Interviewer: The target is a heavy-metal-associated domain-containing protein from Flavobacteriaceae: MFVKHKSLTLKYLNSTRTVLLILKDKIMSILTDNVIPGNHGKIFGTNAIEDLDLLEIKSSLLELDGIKDVLLNTDIFPREFTVHTSKMIPISAIENRVKLVGFHAIPKGLFEL

The starting binder is a nanobody: QVQLQESGGGLVQAGGSLRLSCTVSGRISAAGTMGWFRQAAGKGREFVAAMRNFSGRTYHTDSVKGRFTISKDSAKNTMYLQMNSLKPEDTAVYYCAHREGGPYVSDPDKYDNWGQGTQVTVSS

A model of the two together, with the target as the first chain:
Amino acid sequence: MFVKHKSLTLKYLNSTRTVLLILKDKIMSILTDNVIPGNHGKIFGTNAIEDLDLLEIKSSLLELDGIKDVLLNTDIFPREFTVHTSKMIPISAIENRVKLVGFHAIPKGLFEL
Amino acid sequence: QVQLQESGGGLVQAGGSLRLSCTVSGRISAAGTMGWFRQAAGKGREFVAAMRNFSGRTYHTDSVKGRFTISKDSAKNTMYLQMNSLKPEDTAVYYCAHREGGPYVSDPDKYDNWGQGTQVTVSS
Repeated sequence: MFVKHKSLTLKYLNSTRTVLLILKDKIMSILTDNVIPGNHGKIFGTNAIEDLDLLEIKSSLLELDGIKDVLLNTDIFPREFTVHTSKMIPISAIENRVKLVGFHAIPKGLFEL
Repeated sequence: QVQLQESGGGLVQAGGSLRLSCTVSGRISAAGTMGWFRQAAGKGREFVAAMRNFSGRTYHTDSVKGRFTISKDSAKNTMYLQMNSLKPEDTAVYYCAHREGGPYVSDPDKYDNWGQGTQVTVSS
């Protein structure tokens, strides 16, 4: 729902610092949707189900430079895993590697935006 | 189109060995899986072994673990099934098959491409 009230709109537009802070927050949100910062964890959903397949995903991801650990969550369906990074990693690098192993990975949180 | 051709079947005495080959023509995805299935007379197709194309991870049904080994030669586009310590219960037509990625490598309904089969007969 757009804001139509004249005084609220003008107040918002005249607050340059507030507009810059909102734009900064949007830019940071876009960056976190496309990359995982170093020393962060990111949760992914996957169509892998069986423990051996999840272990294969983990082993394959750990071969990528900048991945510190992969934690499997087998208590949930669809299955999840969390990638912990030591440097900035594109989300696509993880998605493409999981696809090569024979599965799909979907970053969690993208659907909340 | 992917085409698969099995070879190496035959008659062997119990305790003997055979190596089956599956030659692949056409393009298969690195993300895919190659499998071996077998069908004894009057029965459905039974999972034997599979290998993920990219990772090389292998899967074996319990009754063949330690006796059968799946492998590949990428230069020859050929997958192998080394069958050792053969038993009469291993008698069947053996099929190689290919599927895309995904879970449940032992489910024959997930495989899209099949070879013609090669007969393996194990005598007492």

Where do they meet?

Designer: At a mostly helical site, with acidic target residues D53 and E56 and hydrophobic ones including L100, V101 and F103. All three of the binder's CDR loops reach it. Numbering runs sequentially along each chain, not by an antibody scheme. Every structure and outcome here is computed, not measured.

Interviewer: Would the binder mutations R to L at position 52 and R to E at position 57 raise or lower binding?

Designer: In CDR2, R52 forms a salt bridge with target D53 and touches target F103, while R57 pairs with target E56. Lower it, the prediction says. No reliable pose emerges, plausibly because both salt bridges go and a negative charge faces an acidic patch.

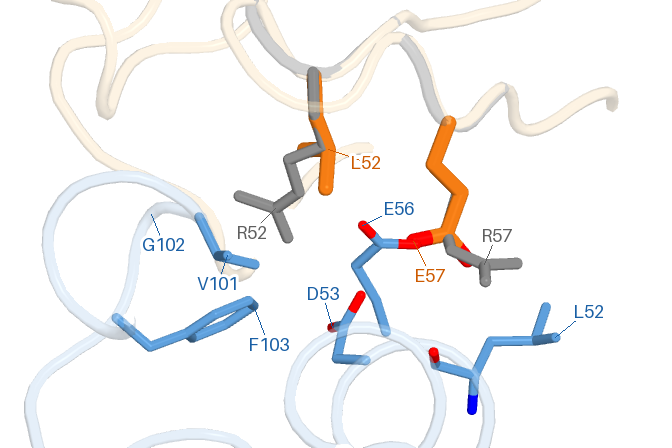
R to L at position 52 and R to E at position 57 on the earlier pose, with old side chains gray, new ones orange and target residues, including D53 and E56, blue. These views use one predicted model apiece and draw its polar contacts as dashes; the text counts only contacts that most of the models share.

Interviewer: Which direction does binding move with G to Y at position 102 and P to K at position 103?

Designer: In CDR3, binder G102 shares a backbone hydrogen bond with target G102, and P103 rests against target I49 and F103. Predicted binding moves downward, with no dependable pose. Glycine and proline may give this loop its shape.

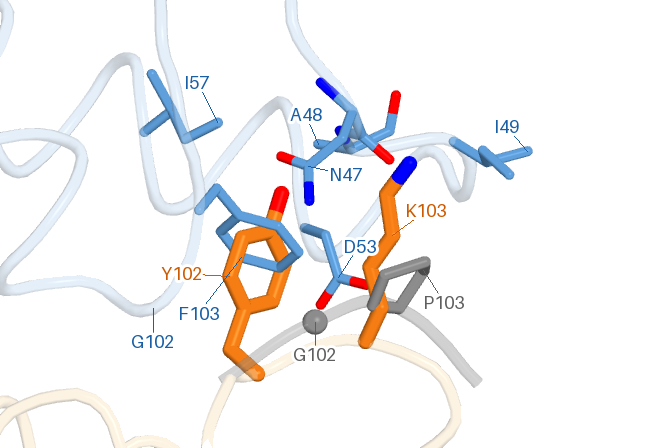
G to Y at position 102 and P to K at position 103, overlaid near target I49, G102 and F103.

Interviewer: Gain, loss or no change from R to D at position 52 and G to E at position 101?

Designer: R52 pairs with target D53, while G101 grazes target G102. A predicted loss. The pose is uncertain, but an acidic site may repel the added acids.

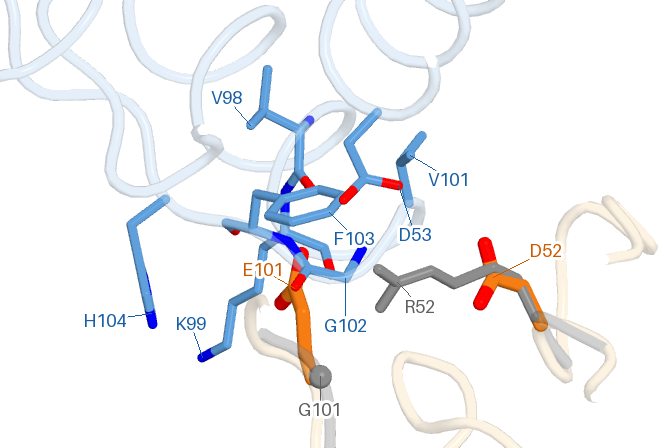
R to D at position 52 and G to E at position 101, overlaid near target D53 and G102.

Interviewer: Is F to L at position 54, with V to L at position 105, an upgrade?

Designer: F54 lies against target R97, L100 and V101; V105 has no lasting contact. No, a predicted downgrade, without a trustworthy pose. Leucine may cover that patch less well than a ring.

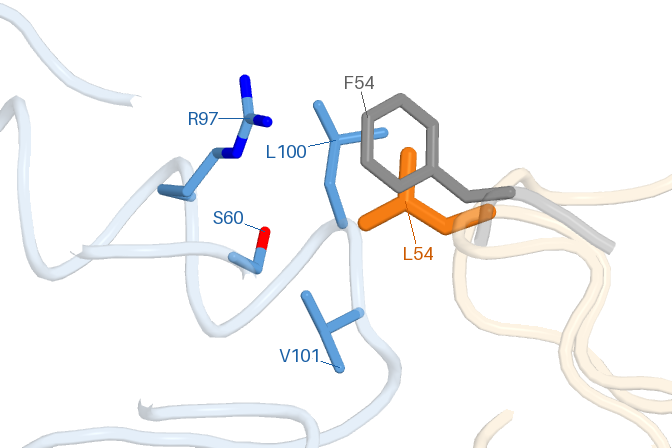
F to L at position 54, overlaid near target R97, L100 and V101.

Interviewer: Will S to D at position 55 and Y to N at position 104 let the binder engage more strongly?

Designer: S55 hydrogen-bonds to target E56, and Y104 leans on target I49. No, less strongly, as modelled. Placement is unclear, but aspartate could repel target E56, and asparagine offers less hydrophobic surface.

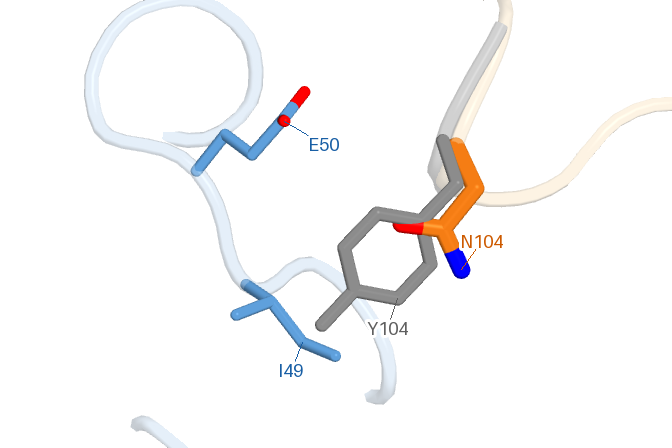
Y to N at position 104, overlaid near target I49 and E50.

Interviewer: Does F to Y at position 54 improve binding, or is it a liability?

Designer: That ring covers target R97, L100 and V101. Neither; it's predicted to be about neutral, so F54 stays. Tyrosine keeps target L100 and V101 but not R97. Binder P103 leaves target F103, while R57 gains a salt bridge to target D53, perhaps compensating.

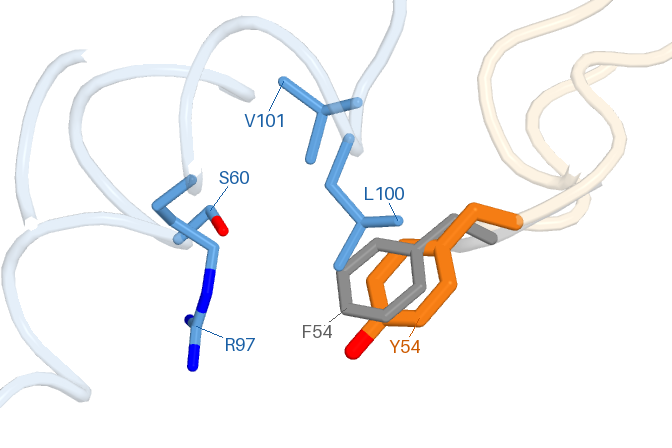
F to Y at position 54, beside target R97, L100 and V101.

Interviewer: Would F to V at position 54 and G to T at position 102 raise or lower binding?

Designer: F54 covers target R97, L100 and V101, and binder G102 bonds to target G102. Lower it, by prediction, with no dependable pose. Valine may be too short, and threonine may strain the loop.

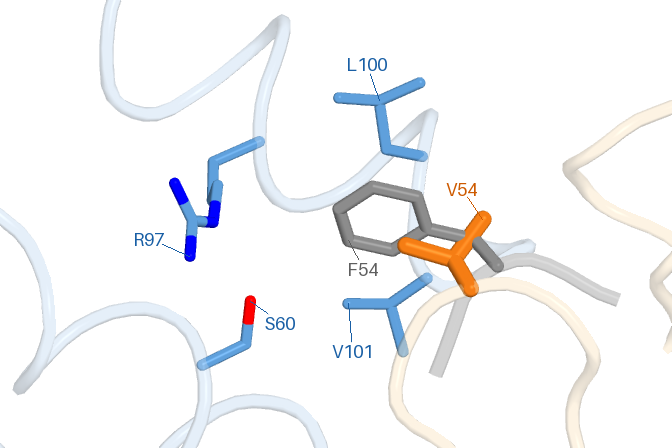
F to V at position 54, beside target R97, L100 and V101.

Interviewer: Which direction does binding move with G to S at position 32 and R to N at position 57?

Designer: G32 has no steady contact; R57 pairs with target E56. Upward, as computed, making this mutant the running best. S32 finds no steady partner, but N57 and Y59 now meet target L52. Binder R52 loses target F103, and F54 loses target R97. The new packing may outweigh the lost salt bridge, though neither mutation is isolated.

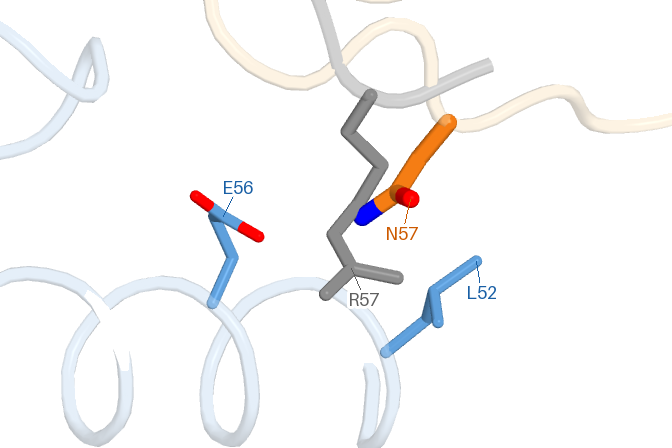
R to N at position 57, beside target L52 and E56.

Interviewer: Gain, loss or no change from Y to N at position 59 and Y to R at position 104?

Designer: Y59 touches target L52 and hydrogen-bonds to target D53; Y104 sits against target I49. A predicted loss. N59 only brushes target E50, and R104 target I49. Losing both rings probably costs more than binder R52 recovers by touching target F103 again.

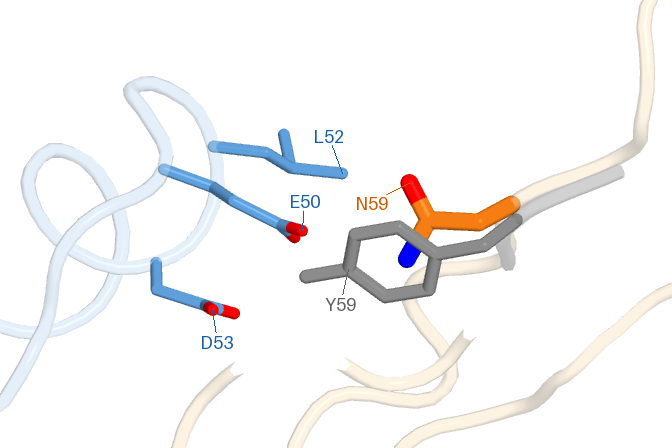
Y to N at position 59, beside target E50, L52 and D53.

Interviewer: Is A to S at position 30 an upgrade?

Designer: A30, in CDR1, just grazes target L100. Yes, a predicted upgrade, and it joins the running best. S30 hydrogen-bonds to the backbone of target L100, so its hydroxyl likely turns a marginal contact into a useful one.

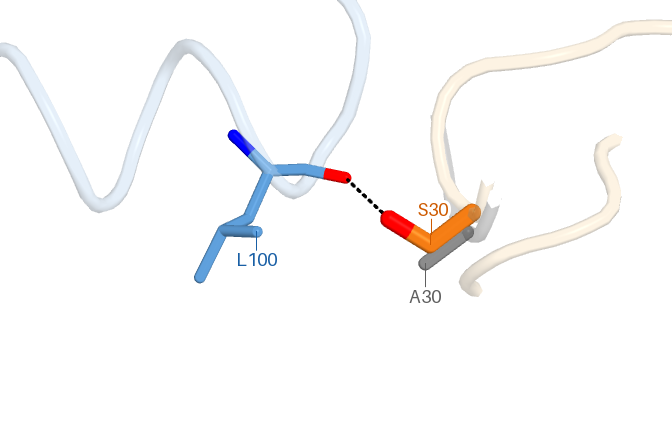
A to S at position 30, beside target L100.

Interviewer: Will S to V at position 30, with S to T at position 55, let the binder engage more strongly?

Designer: S30 makes that backbone bond, and S55 rests on target E56. No, far less strongly, by prediction. V30 scarcely reaches target L100, though T55 bonds to target E56 and touches target V101. N57 shifts from target L52 to E56. The missing hydroxyl at position 30 may matter, but the mutations can't be separated.

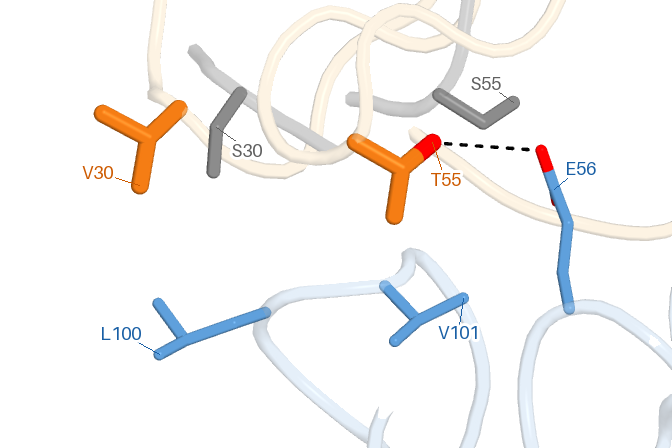
S to T at position 55 and S to V at position 30, beside target E56, L100 and V101.

Interviewer: Does F to L at position 54, with G to N at position 101, improve binding, or is it a liability?

Designer: F54 covers target L100 and V101; G101 skims target G102. It's a predicted liability. N101 bonds to the backbone of target V101, but L54 hardly reaches target L100, and binder S30 and G102 lose their hydrogen bonds. Those losses probably outweigh the addition.

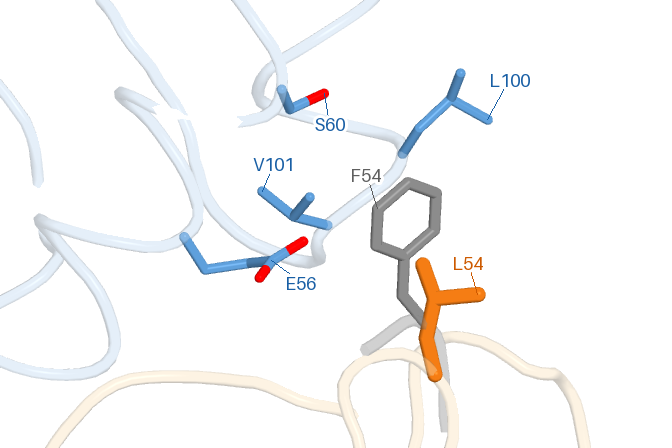
F to L at position 54, beside target L100 and V101.

Interviewer: Relative to the running best, would S to V at position 30 and P to G at position 103 raise or lower binding?

Designer: S30 bonds to target L100, and P103 contacts target N47 and I49. Lower it sharply, the prediction says. V30 has no stable contact, and G103 only grazes target D53 and F103. New bonds from S55 to target E56 apparently can't offset a lost hydroxyl and a looser loop.

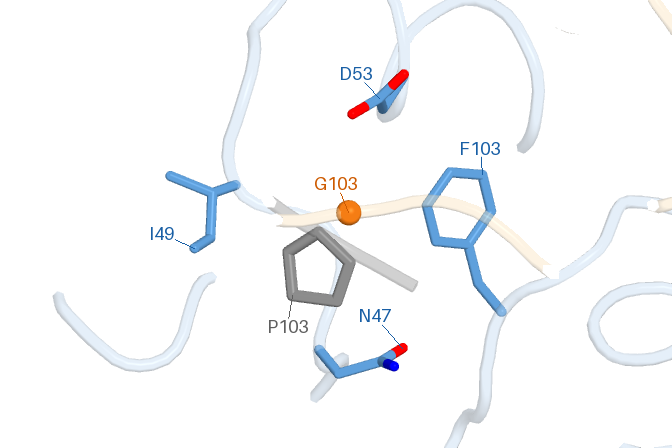
P to G at position 103, beside target N47, I49, D53 and F103.

Interviewer: Which direction does binding move with S to R at position 55 and Y to W at position 104?

Designer: S55 touches target E56, and Y104 target I49. Steeply downward, as computed. There's no reliable pose to explain why; the larger side chains may not fit.

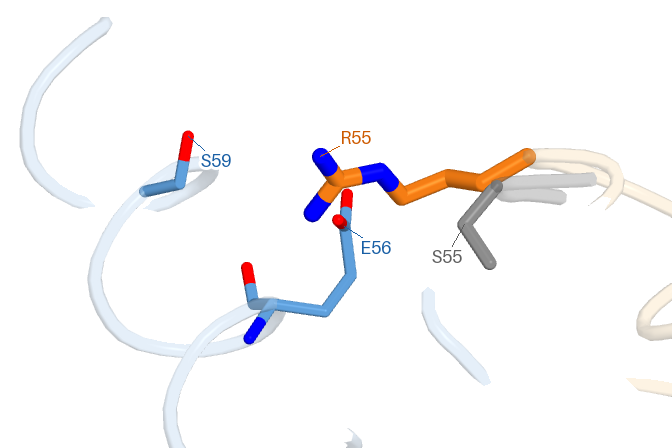
S to R at position 55, overlaid near target E56 and S59.

Interviewer: Gain, loss or no change from S to G at position 32 and Y to K at position 59?

Designer: S32 has no steady partner; Y59 contacts target L52 and D53. A predicted gain, and this becomes the running best. The restored G32 has no steady partner either, and K59 merely brushes target L52, but the pose shifts. Binder S30, A31 and R52 gain packing against target L100, V101 and L52 respectively, while some contacts go, including binder G102's backbone bond. Lysine may suit the acidic surroundings, but its own contacts don't explain the gain.

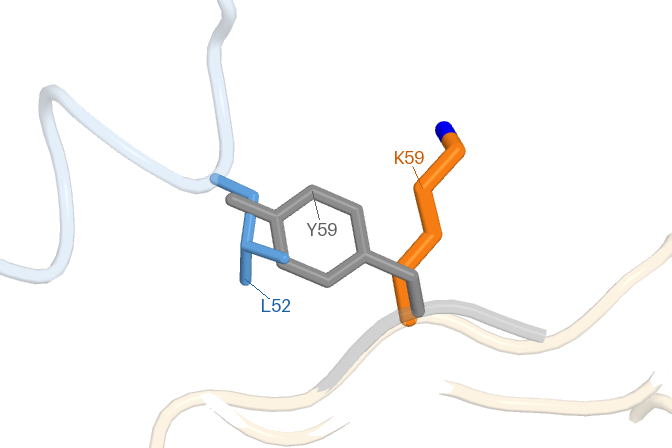
Y to K at position 59 near target L52, with the old binder laid onto the new pose.

Interviewer: Is R to F at position 52 an upgrade?

Designer: R52 now lies against target L52, E56 and F103, pairs with target D53 and bonds to the backbone of target V101. No, a large predicted downgrade. Phenylalanine keeps the packing but neither polar link, suggesting that arginine's charged tip is what counts.

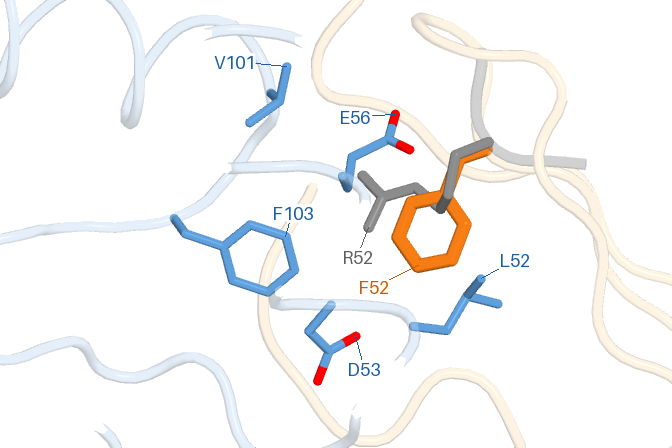
R to F at position 52, beside target D53, V101 and F103.

Interviewer: Will A to Y at position 31, with N to M at position 57, let the binder engage more strongly?

Designer: A31 touches target V101; N57 hydrogen-bonds to target E56, S59 and the backbone of L55. No, far less strongly, as modelled, with no credible pose. Methionine can't reproduce that network, and tyrosine may crowd the interface.

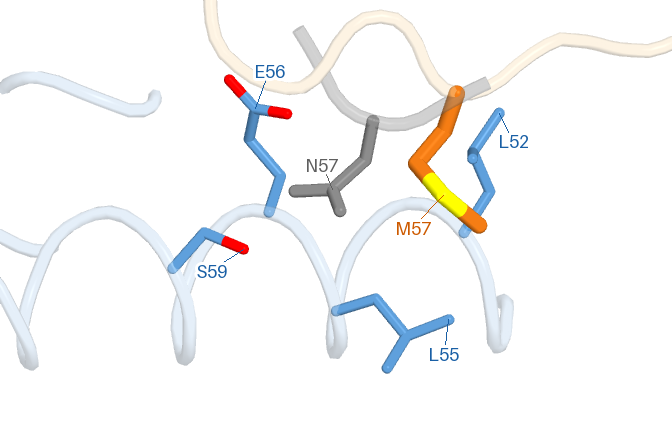
N to M at position 57, beside target L55, E56 and S59.

Interviewer: On this running best, does F to Y at position 54 improve binding, or is it a liability?

Designer: F54 now nestles against target S60, R97, L100 and V101, its backbone bonding to target E56. It's a large predicted liability, and the pose is uncertain. The same mutation is about neutral in the starting design, so the shifted pose may leave no room for the hydroxyl.

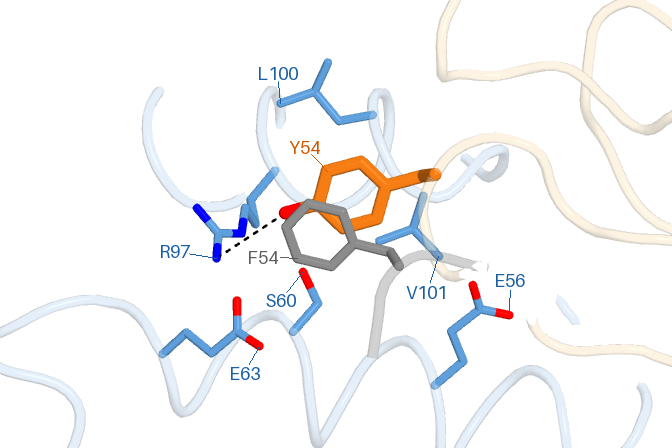
F to Y at position 54, beside target S60, E63, R97 and L100.

Interviewer: Which design is best overall?

Designer: The one carrying A to S at position 30, R to N at position 57 and Y to K at position 59. It has a confidently modelled interface and is predicted to bind far better than the start: QVQLQESGGGLVQAGGSLRLSCTVSGRISSAGTMGWFRQAAGKGREFVAAMRNFSGNTKHTDSVKGRFTISKDSAKNTMYLQMNSLKPEDTAVYYCAHREGGPYVSDPDKYDNWGQGTQVTVSS

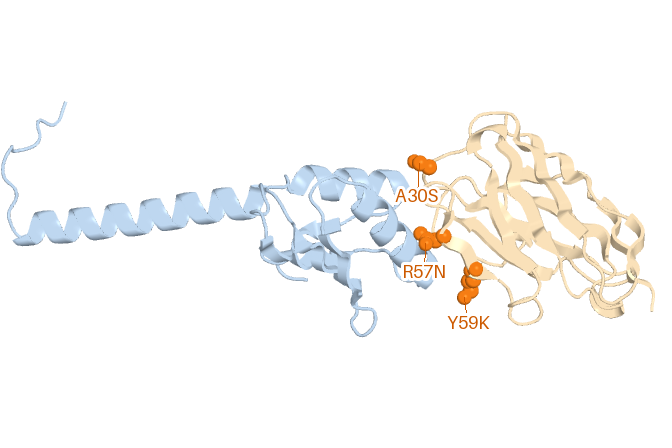
The final complex, with the target pale blue, the binder pale orange and the changed side chains as orange spheres.

Interviewer: What does this target want from a binder?

Designer: The predictions favor an interface carried by CDR2: arginine at 52 for target D53, phenylalanine at 54 for the patch around target L100 and V101, and compact polar residues, S55 and N57, along the helix bearing target E56. In CDR1, they favor serine at 30 for the backbone of target L100, with a small residue beside it. In CDR3, they favor keeping the glycines, P103 and Y104. They disfavor added acids and lost aromatic cover at 54, though that evidence comes from paired mutations. The clearest things to avoid in the final pose are trading R52's charge for a ring and adding a hydroxyl to F54.